Client: A helical tyrosine sits amid greasy residues on my target, a Streptomyces helix-turn-helix domain-containing protein. My binder is an antibody Fv, numbered sequentially along each chain.

Target: MPQTITDTAAAALYFHVAPTTVRSWIKRGHVEHHGHDRRGRALVDLHEIRDYLHTRQAARQESERTG

Starting design: VH: QVQLVQSGAEVKKPGSSVKVSCKASGGSLSIEEISWVRQAPGQGLEWMGWIKPLIDRTNYAQKFQGRVIITADESSNTAYMELNSLKSEDTAVYYCAKTLLTYDSSGILSFILALDIWGQGTMVTVSS VL: DIVLTQTPLSLPVSLGDQASISCRSSQSLLDSDGNTYLHWYLQKPGQSPKLLIYKVSNRFSGVPDRFSGSGSGTDFTLKISRVEAEDLGVYFCSQYSYTRPVTFGAGTKLELK

A model of the two together, with the target as the first chain:
Amino acid sequence: MPQTITDTAAAALYFHVAPTTVRSWIKRGHVEHHGHDRRGRALVDLHEIRDYLHTRQAARQESERTG
Amino acid sequence: QVQLVQSGAEVKKPGSSVKVSCKASGGSLSIEEISWVRQAPGQGLEWMGWIKPLIDRTNYAQKFQGRVIITADESSNTAYMELNSLKSEDTAVYYCAKTLLTYDSSGILSFILALDIWGQGTMVTVSS
Amino acid sequence: DIVLTQTPLSLPVSLGDQASISCRSSQSLLDSDGNTYLHWYLQKPGQSPKLLIYKVSNRFSGVPDRFSGSGSGTDFTLKISRVEAEDLGVYFCSQYSYTRPVTFGAGTKLELK
């Protein structure tokens, strides 16, 4: 698989969220920190973000069904 | 290198629908952004919309909102464009195309927002 | 939506001539990230469009160095230093940004006199 590592600003645009949201996911341990680019921006993996969001959505849907 | 191969030409009646496929080889469509662009005979290029298969998100040009459905199937590595309520002015060649992805020397991905790989086009003729 | 106006719409040339094609946008294409997402495509007869230049001045892989792009803000130019037979066809400028839908110029047909 081609590498899917990009900076937090590009990831935010790709997933249609604020850059602060992506950084929060790193801080809370939901996605891995993959180092920094030459400008000092944190790096993330698009597939990890997708997997986190899928897991979060599934948990929310299950809670709404049982809650 | 990703390559995009589209389904064959179609002849349709007004009021019907058409669904064009765009199969990728040489790489996965998953993280790609796939656009659909059409060209009426002797005319310019007209963007219809895109899909990001990884997040199943679409964006449609206002002109086509309500008539176009763009989908992707990751298991078959294929994107689709369906156009409903066909009219004679929908006669055109329909292209799929992907957004340029670049990697720097450290392997960090960037999206350039240009369409670097185009399918061969699918002629759709709408006539009574 | 951003309107891209290309001039000329038809450009007759002799082989070996320099060619210059203009694209003017209805508003600045300079994005907040400092990039200008203005691209050029060539469509040869019977073929799909092919990317030539991305982000104003960057030649796509395999594009000969006789093609160059320039401009800023609202005014952009594609130049071909010496036209060859394989360069004939229709040239389109295009803009696409994270916040704006994709639009294309009407095209400039490069053709022999």
């Amino acid at each position: 698989m081609p590498q899917t590592i990009t900076d937090t600003a590009a990831a935010a645009l790709y997933f249609h969220v604020a850059p602060t949201t992506v950084r929060s996911w790193i801080k809370r341990g939901h996605v891995e920190h993959h180092g920094h680019d030459r400008r000092g921006r944190a790096l993330v993996d698009l597939h990890e973000i997708r997997d986190y969001l899928h897991t979060r959505q599934a948990a929310r849907q299950e809670s709404e069904r049982t809650g | 290198q990703v390559q995009l191969v589209q389904s064959g030409a179609e002849v349709k009646k007004p009021g019907s629908s058409v669904k064009v496929s765009c199969k990728a080889s040489g790489g996965s469509l998953s993280i790609e952004e796939i656009s659909w662009v059409r060209q009426a005979p002797g005319q310019g290029l007209e963007w219809m919309g895109w899909i990001k298969p990884l997040i199943d998100r679409t964006n449609y040009a206002q002109k086509f909102q309500g008539r176009v459905i763009i989908t992707a199937d990751e298991s078959s590595n294929t994107a689709y464009m369906e156009l409903n309520s066909l009219k004679s002015e929908d006669t055109a060649v329909y292209y799929c195309a992907k957004t340029l992805l670049t990697y720097d020397s450290s392997g960090i991905l960037s999206f350039i927002l240009a369409l670097d790989i185009w399918g061969q086009g699918t002629m759709v003729t709408v006539s009574s | 939506d951003i309107v891209l106006t290309q001039t000329p719409l038809s450009l007759p040339v002799s082989l070996g001539d320099q060619a210059s094609i203009s694209c003017r946008s209805s508003q600045s294409l300079l994005d907040s990230d400092g990039n200008t997402y203005l691209h050029w495509y060539l469509q040869k007869p019977g073929q799909s469009p092919k990317l030539l230049i991305y982000k104003v001045s960057n030649r796509f892989s395999g594009v000969p160095d006789r093609f160059s792009g320039s401009g800023s803000g609202t005014d952009f130019t594609l130049k071909i230093s010496r036209v060859e037979a394989e360069d004939l066809g229709v040239y389109f400028c295009s803009q696409y940004s994270y916040t704006r839908p994709v639009t294309f110029g009407a095209g400039t047909k490069l053709e022999l006199k």

Consultant: That is target Tyr14, which heavy CDR-H1, CDR-H2 and CDR-H3 all reach. Every structure and outcome here is predicted, and none is measured.

Client: What does heavy L54F, in CDR-H2, do?

Consultant: The modelled interaction gets stronger. Leucine rests against target Tyr14, Leu46 and Arg50. Phenylalanine keeps these, reaches Phe15 and His47, and adds a backbone hydrogen bond to Arg50. Its broad ring probably fills this partly aromatic patch better. The edit joins the parent sequence, against which each step is judged.

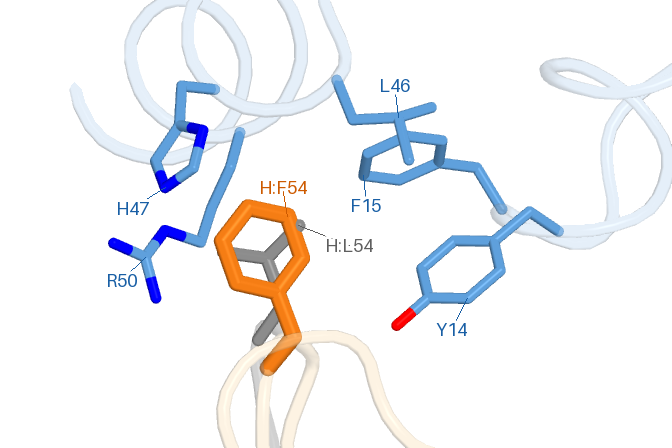
Heavy L54F beside target Tyr14, Phe15 and Arg50, with the old side chain gray, the new orange and target residues blue. Each close-up shows one of several predicted models, with close polar atoms joined by dashes; the text follows the consensus of the predictions, so the two can differ.

Client: And heavy I55F with R57N, in the same loop?

Consultant: Predicted affinity decreases sharply. Heavy Phe55 keeps target Phe15 but trades Tyr14 for Arg50, while the shorter Asn57 loses arginine's hold on target His16. Either loss could matter.

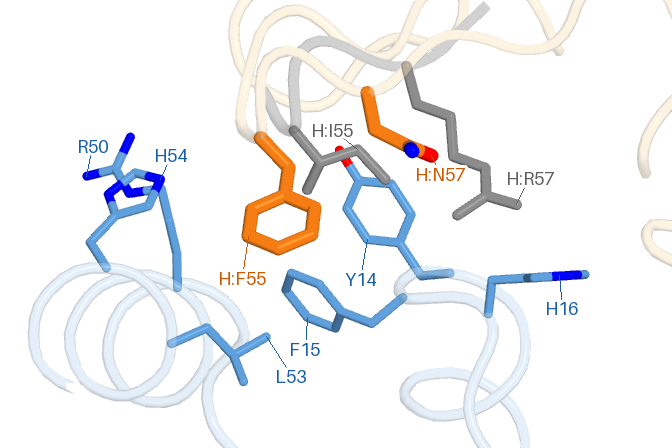
Heavy I55F and R57N near target Tyr14, Phe15 and His16.

Client: What about heavy F54H plus Y103K, in CDR-H3?

Consultant: The pair comes out far behind in the prediction. In the parent sequence, heavy Phe54 covers the greasy patch and Tyr103 hydrogen-bonds to the target Gln3 backbone. Both replacements are more polar, but no reliable pose emerges to show what they do.

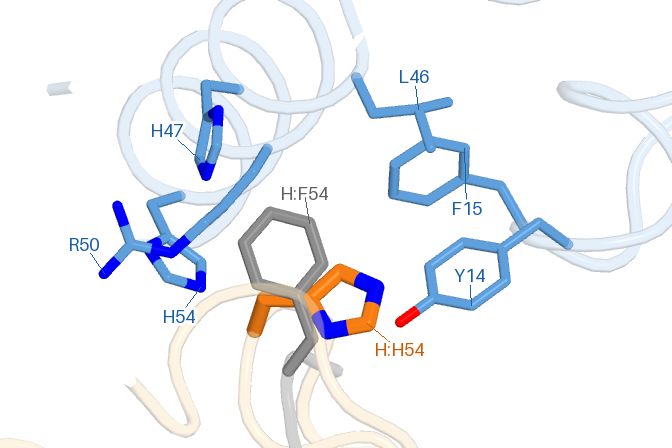
Heavy F54H with target Tyr14, Leu46 and Arg50.

Client: How does heavy L109W, in CDR-H3, fare?

Consultant: The modelled interaction gets much weaker. Like leucine, tryptophan hydrogen-bonds through its backbone to target Ile5 and Thr6, so the contacts leave the drop unexplained. Its bulk may fit poorly beside that strand.

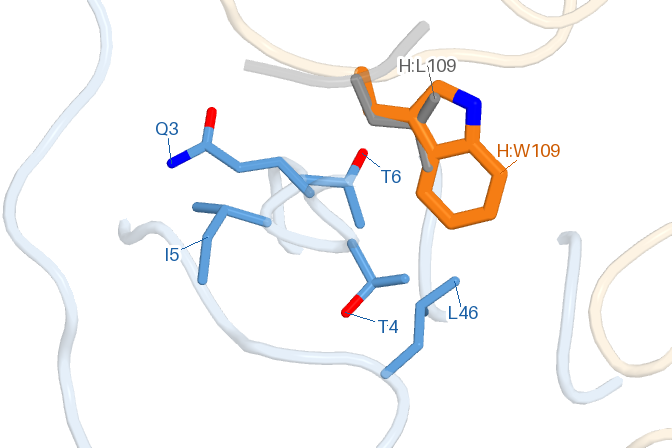
Heavy L109W by target Ile5 and Thr6.

Client: Suppose we combine heavy I31Y in CDR-H1 and G107F in CDR-H3?

Consultant: Predicted affinity decreases greatly. Heavy Tyr31 keeps target Thr4 and gains Met1 and His47, but lacks isoleucine's backbone hydrogen bond to Tyr14. Heavy Phe107 forms a backbone bond to target Gln3, which glycine only grazed, while heavy Phe54 loses its bond to target Arg50. The new contacts apparently cannot offset the losses.

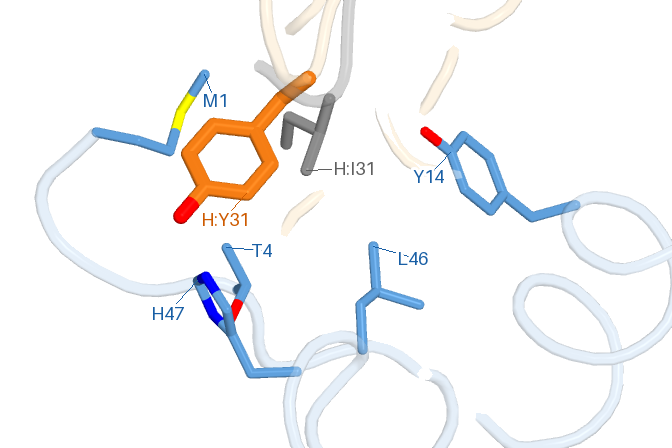
Heavy I31Y near target Met1, Thr4, Tyr14 and His47.

Client: What happens with heavy Y103R and I108V, both in CDR-H3?

Consultant: Predicted affinity is essentially unchanged. Arginine preserves tyrosine's hydrogen bond to the target Gln3 backbone. Valine, branched and greasy like isoleucine, stays against target Leu43 and adds Ile5. Both seem to fill the old roles, and the parent sequence stays.

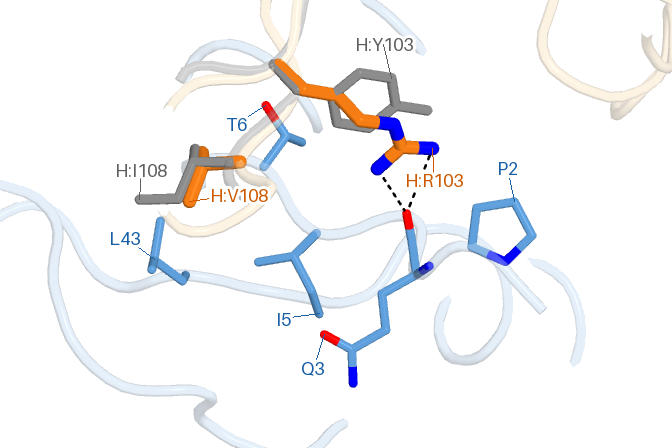
Heavy Y103R and I108V with target Gln3, Ile5 and Leu43.

Client: And heavy R57Q with L109F?

Consultant: In the prediction, this step comes out well behind. Heavy Gln57 only brushes target His16, where arginine nestled. Heavy Phe109 touches target Thr4 and keeps the Thr6 bond but loses the backbone pairing with Ile5, and heavy Tyr103 releases target Gln3. The grip on the strand seems to loosen.

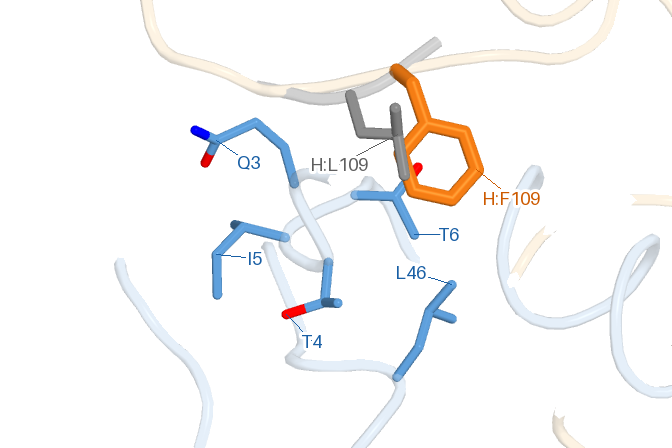
Heavy L109F beside target Thr4, Ile5 and Thr6.

Client: What does light Y98I, in CDR-L3, do?

Consultant: The modelled interaction holds about level, and the edit is not kept. Both side chains lean on target Leu13, suggesting that this contact needs nonpolar surface more than a ring or hydroxyl.

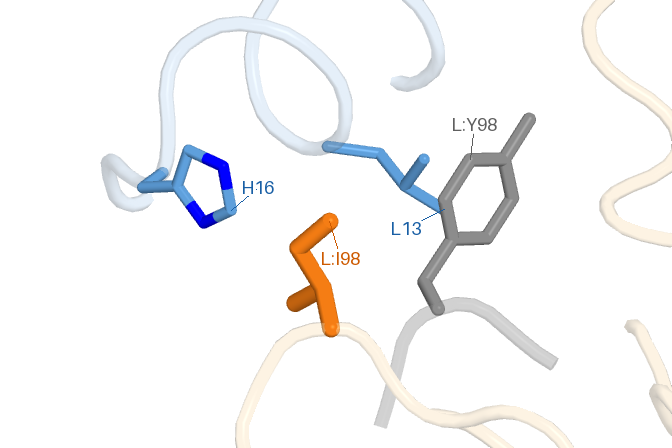
Light Y98I near target Leu13 and His16.

Client: How about heavy F54L with F111L, in CDR-H3?

Consultant: There is a large decrease in predicted affinity. Heavy Leu54 gives up target Phe15 and the Arg50 hydrogen bond, while heavy Leu111 still meets target Tyr14, as phenylalanine did. Undoing the first step presumably costs something, and removing the other ring may add to it.

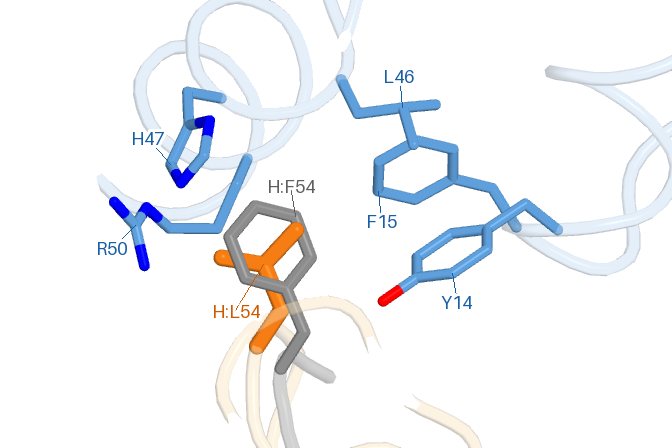
Heavy F54L among target Tyr14, Phe15, Leu46 and Arg50.

Client: And heavy F54G with R57Q?

Consultant: The modelled interaction gets far weaker. Glycine keeps a backbone bond to target Arg50 and adds one to His54, but the ring's packing vanishes, and heavy Ile55 slips off target Tyr14. Heavy Gln57 retains target His16 and hydrogen-bonds to it. Polar contacts seem a poor substitute for burying that patch.

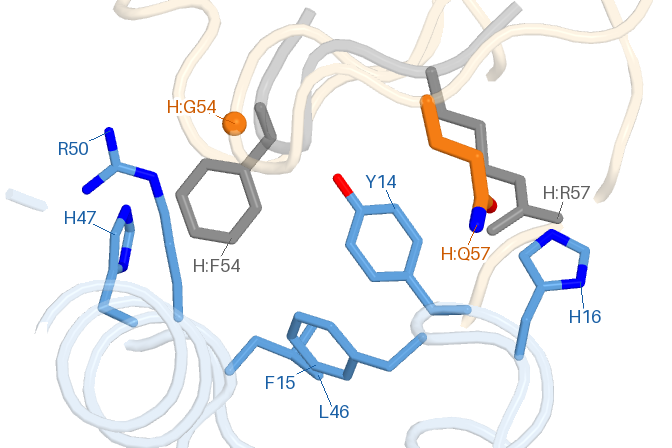
Heavy F54G and R57Q with target Tyr14, His16 and Arg50.

Client: What about heavy I55T alone?

Consultant: It comes out behind in the prediction. Isoleucine spans target Tyr14 and Phe15, whereas threonine touches only Phe15. A smaller, more polar side chain probably covers those rings less well.

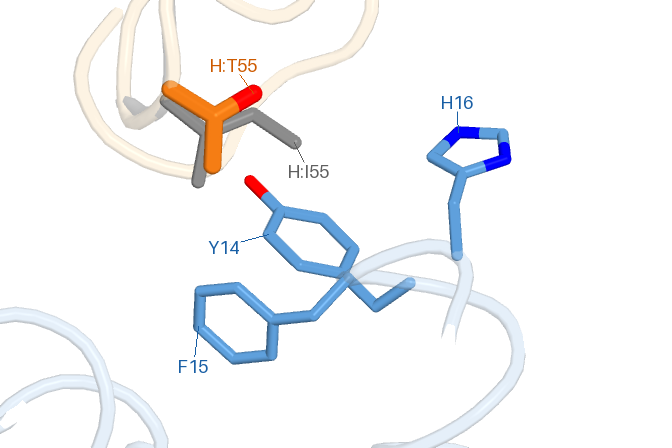
Heavy I55T by target Tyr14 and Phe15.

Client: Then heavy K52P, in CDR-H2, with I108T?

Consultant: Predicted affinity decreases steeply. Heavy Lys52 lies along target Tyr14 and hydrogen-bonds to its backbone and to His16, which proline cannot do. Threonine puts a hydroxyl where heavy Ile108 meets target Leu43. The variant has no dependable pose, so these explanations are tentative.

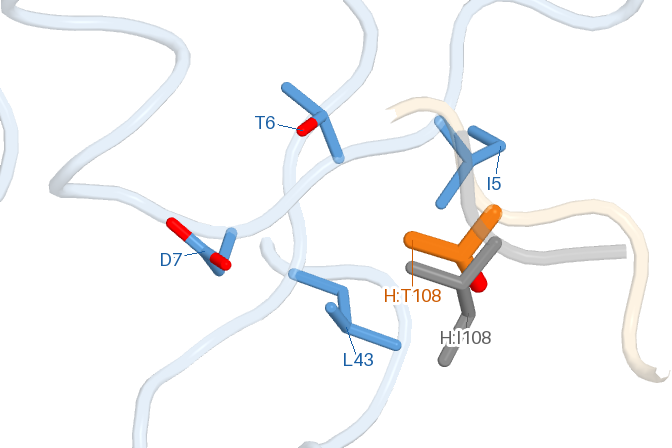
Heavy I108T near target Ile5, Thr6 and Leu43.

Client: How do heavy R57E and L109Q fare?

Consultant: They come out far behind in the prediction. One reverses the charge beside target His16, and the other makes the residue bonded to target Ile5 and Thr6 polar. The docking is too uncertain to reveal new contacts.

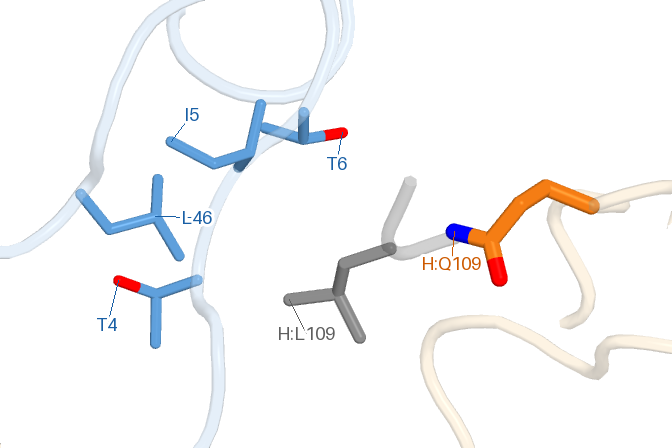
Heavy L109Q, with the variant laid onto the earlier pose, beside target Ile5 and Thr6.

Client: And heavy I55L with L109S?

Consultant: The modelled interaction gets considerably weaker. The pose shifts, with heavy Leu55 keeping target Phe15 but losing Tyr14, and heavy Ser109 dropping the backbone bonds to target Ile5 and Thr6. Heavy Phe54 also leaves target Tyr14, and heavy Ile108 leaves target Leu43. The original side chains may help seat their loops.

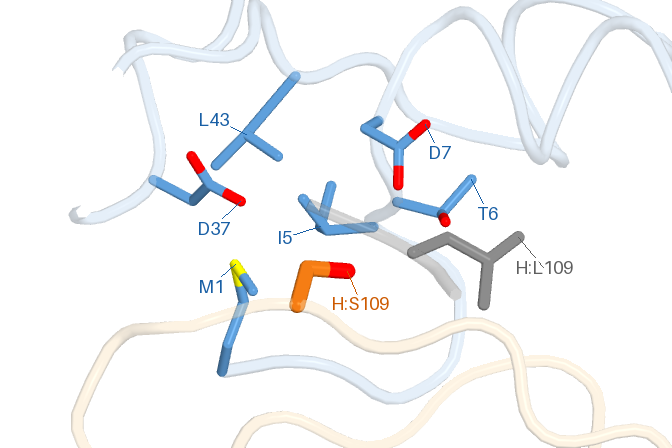
Heavy L109S, with the old binder laid onto the new pose, near target Ile5, Thr6 and Leu43.

Client: What about heavy T99D in CDR-H3 with light D31H in CDR-L1?

Consultant: Predicted affinity increases. Light His31 settles against target Leu13, where aspartate had no stable contact, and a ring plausibly suits leucine better than a carboxylate does. Neither residue at heavy 99 steadily touches the target. Heavy Ile31 gains target Leu46, while heavy Tyr103 loses its bond to target Gln3. The credit cannot be divided, and both edits join the parent sequence.

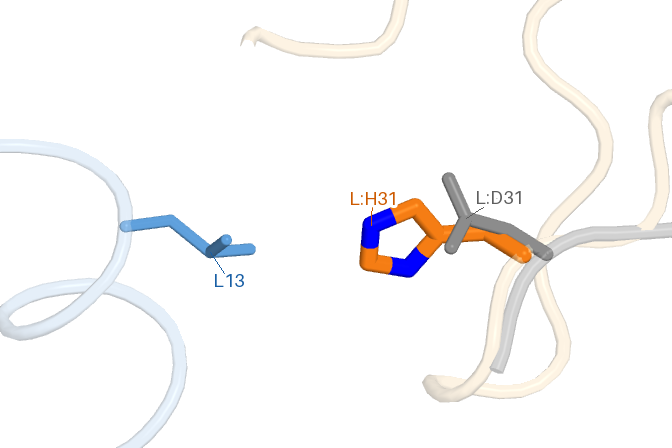
Light D31H next to target Leu13.

Client: And heavy F111Y with light Y98Q?

Consultant: The modelled interaction gets much weaker. Heavy Phe111 contacts target Ala10, Tyr14 and Leu46, but tyrosine keeps only Tyr14, perhaps because its hydroxyl suits the greasy site poorly. Heavy Ile31 also loses target Leu46. Light Gln98 still touches target Leu13, though its polarity could contribute.

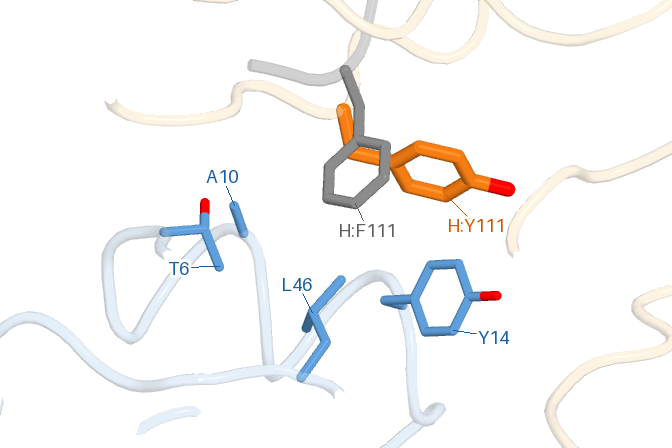
Heavy F111Y with target Ala10, Tyr14 and Leu46.

Client: Which design is best overall?

Consultant: The one carrying heavy L54F, heavy T99D and light D31H. It comes out far ahead of the start in the prediction, with moderate confidence in its interface.

Final design: VH: QVQLVQSGAEVKKPGSSVKVSCKASGGSLSIEEISWVRQAPGQGLEWMGWIKPFIDRTNYAQKFQGRVIITADESSNTAYMELNSLKSEDTAVYYCAKDLLTYDSSGILSFILALDIWGQGTMVTVSS VL: DIVLTQTPLSLPVSLGDQASISCRSSQSLLHSDGNTYLHWYLQKPGQSPKLLIYKVSNRFSGVPDRFSGSGSGTDFTLKISRVEAEDLGVYFCSQYSYTRPVTFGAGTKLELK

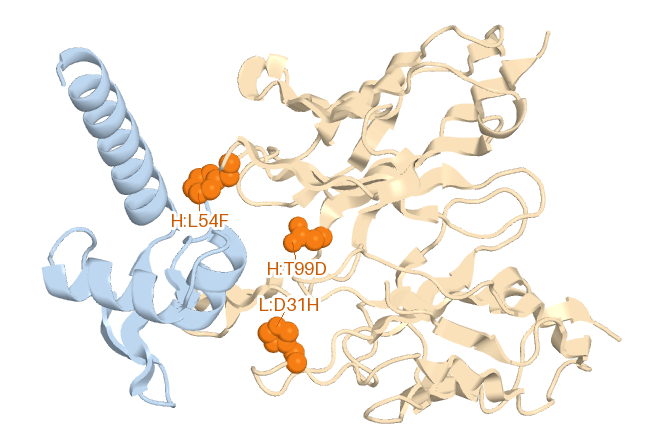
The final complex, target pale blue and binder pale orange, with side chains that differ from the start as orange spheres.

Client: So what does this target want?

Consultant: The predictions favor nonpolar cover around target Tyr14, Phe15 and Leu46, with phenylalanine at heavy 54 and isoleucine at heavy 55. The best design also keeps heavy Ile31, Lys52 and Phe111 on target Tyr14, and heavy Trp50 and Arg57 on target His16, though none of these is changed alone.

Along the target's Ile5 and Thr6 strand, they favor leucine at heavy 109 with its backbone bonds intact, beside a branched, greasy residue at heavy 108. Target Leu13 accepts tyrosine or isoleucine at light 98, and histidine at light 31 is favored together with aspartate at heavy 99.

They argue against tryptophan at heavy 109, threonine at heavy 55 and, more tentatively, any edit that trades packing on Tyr14 for contacts at the rim.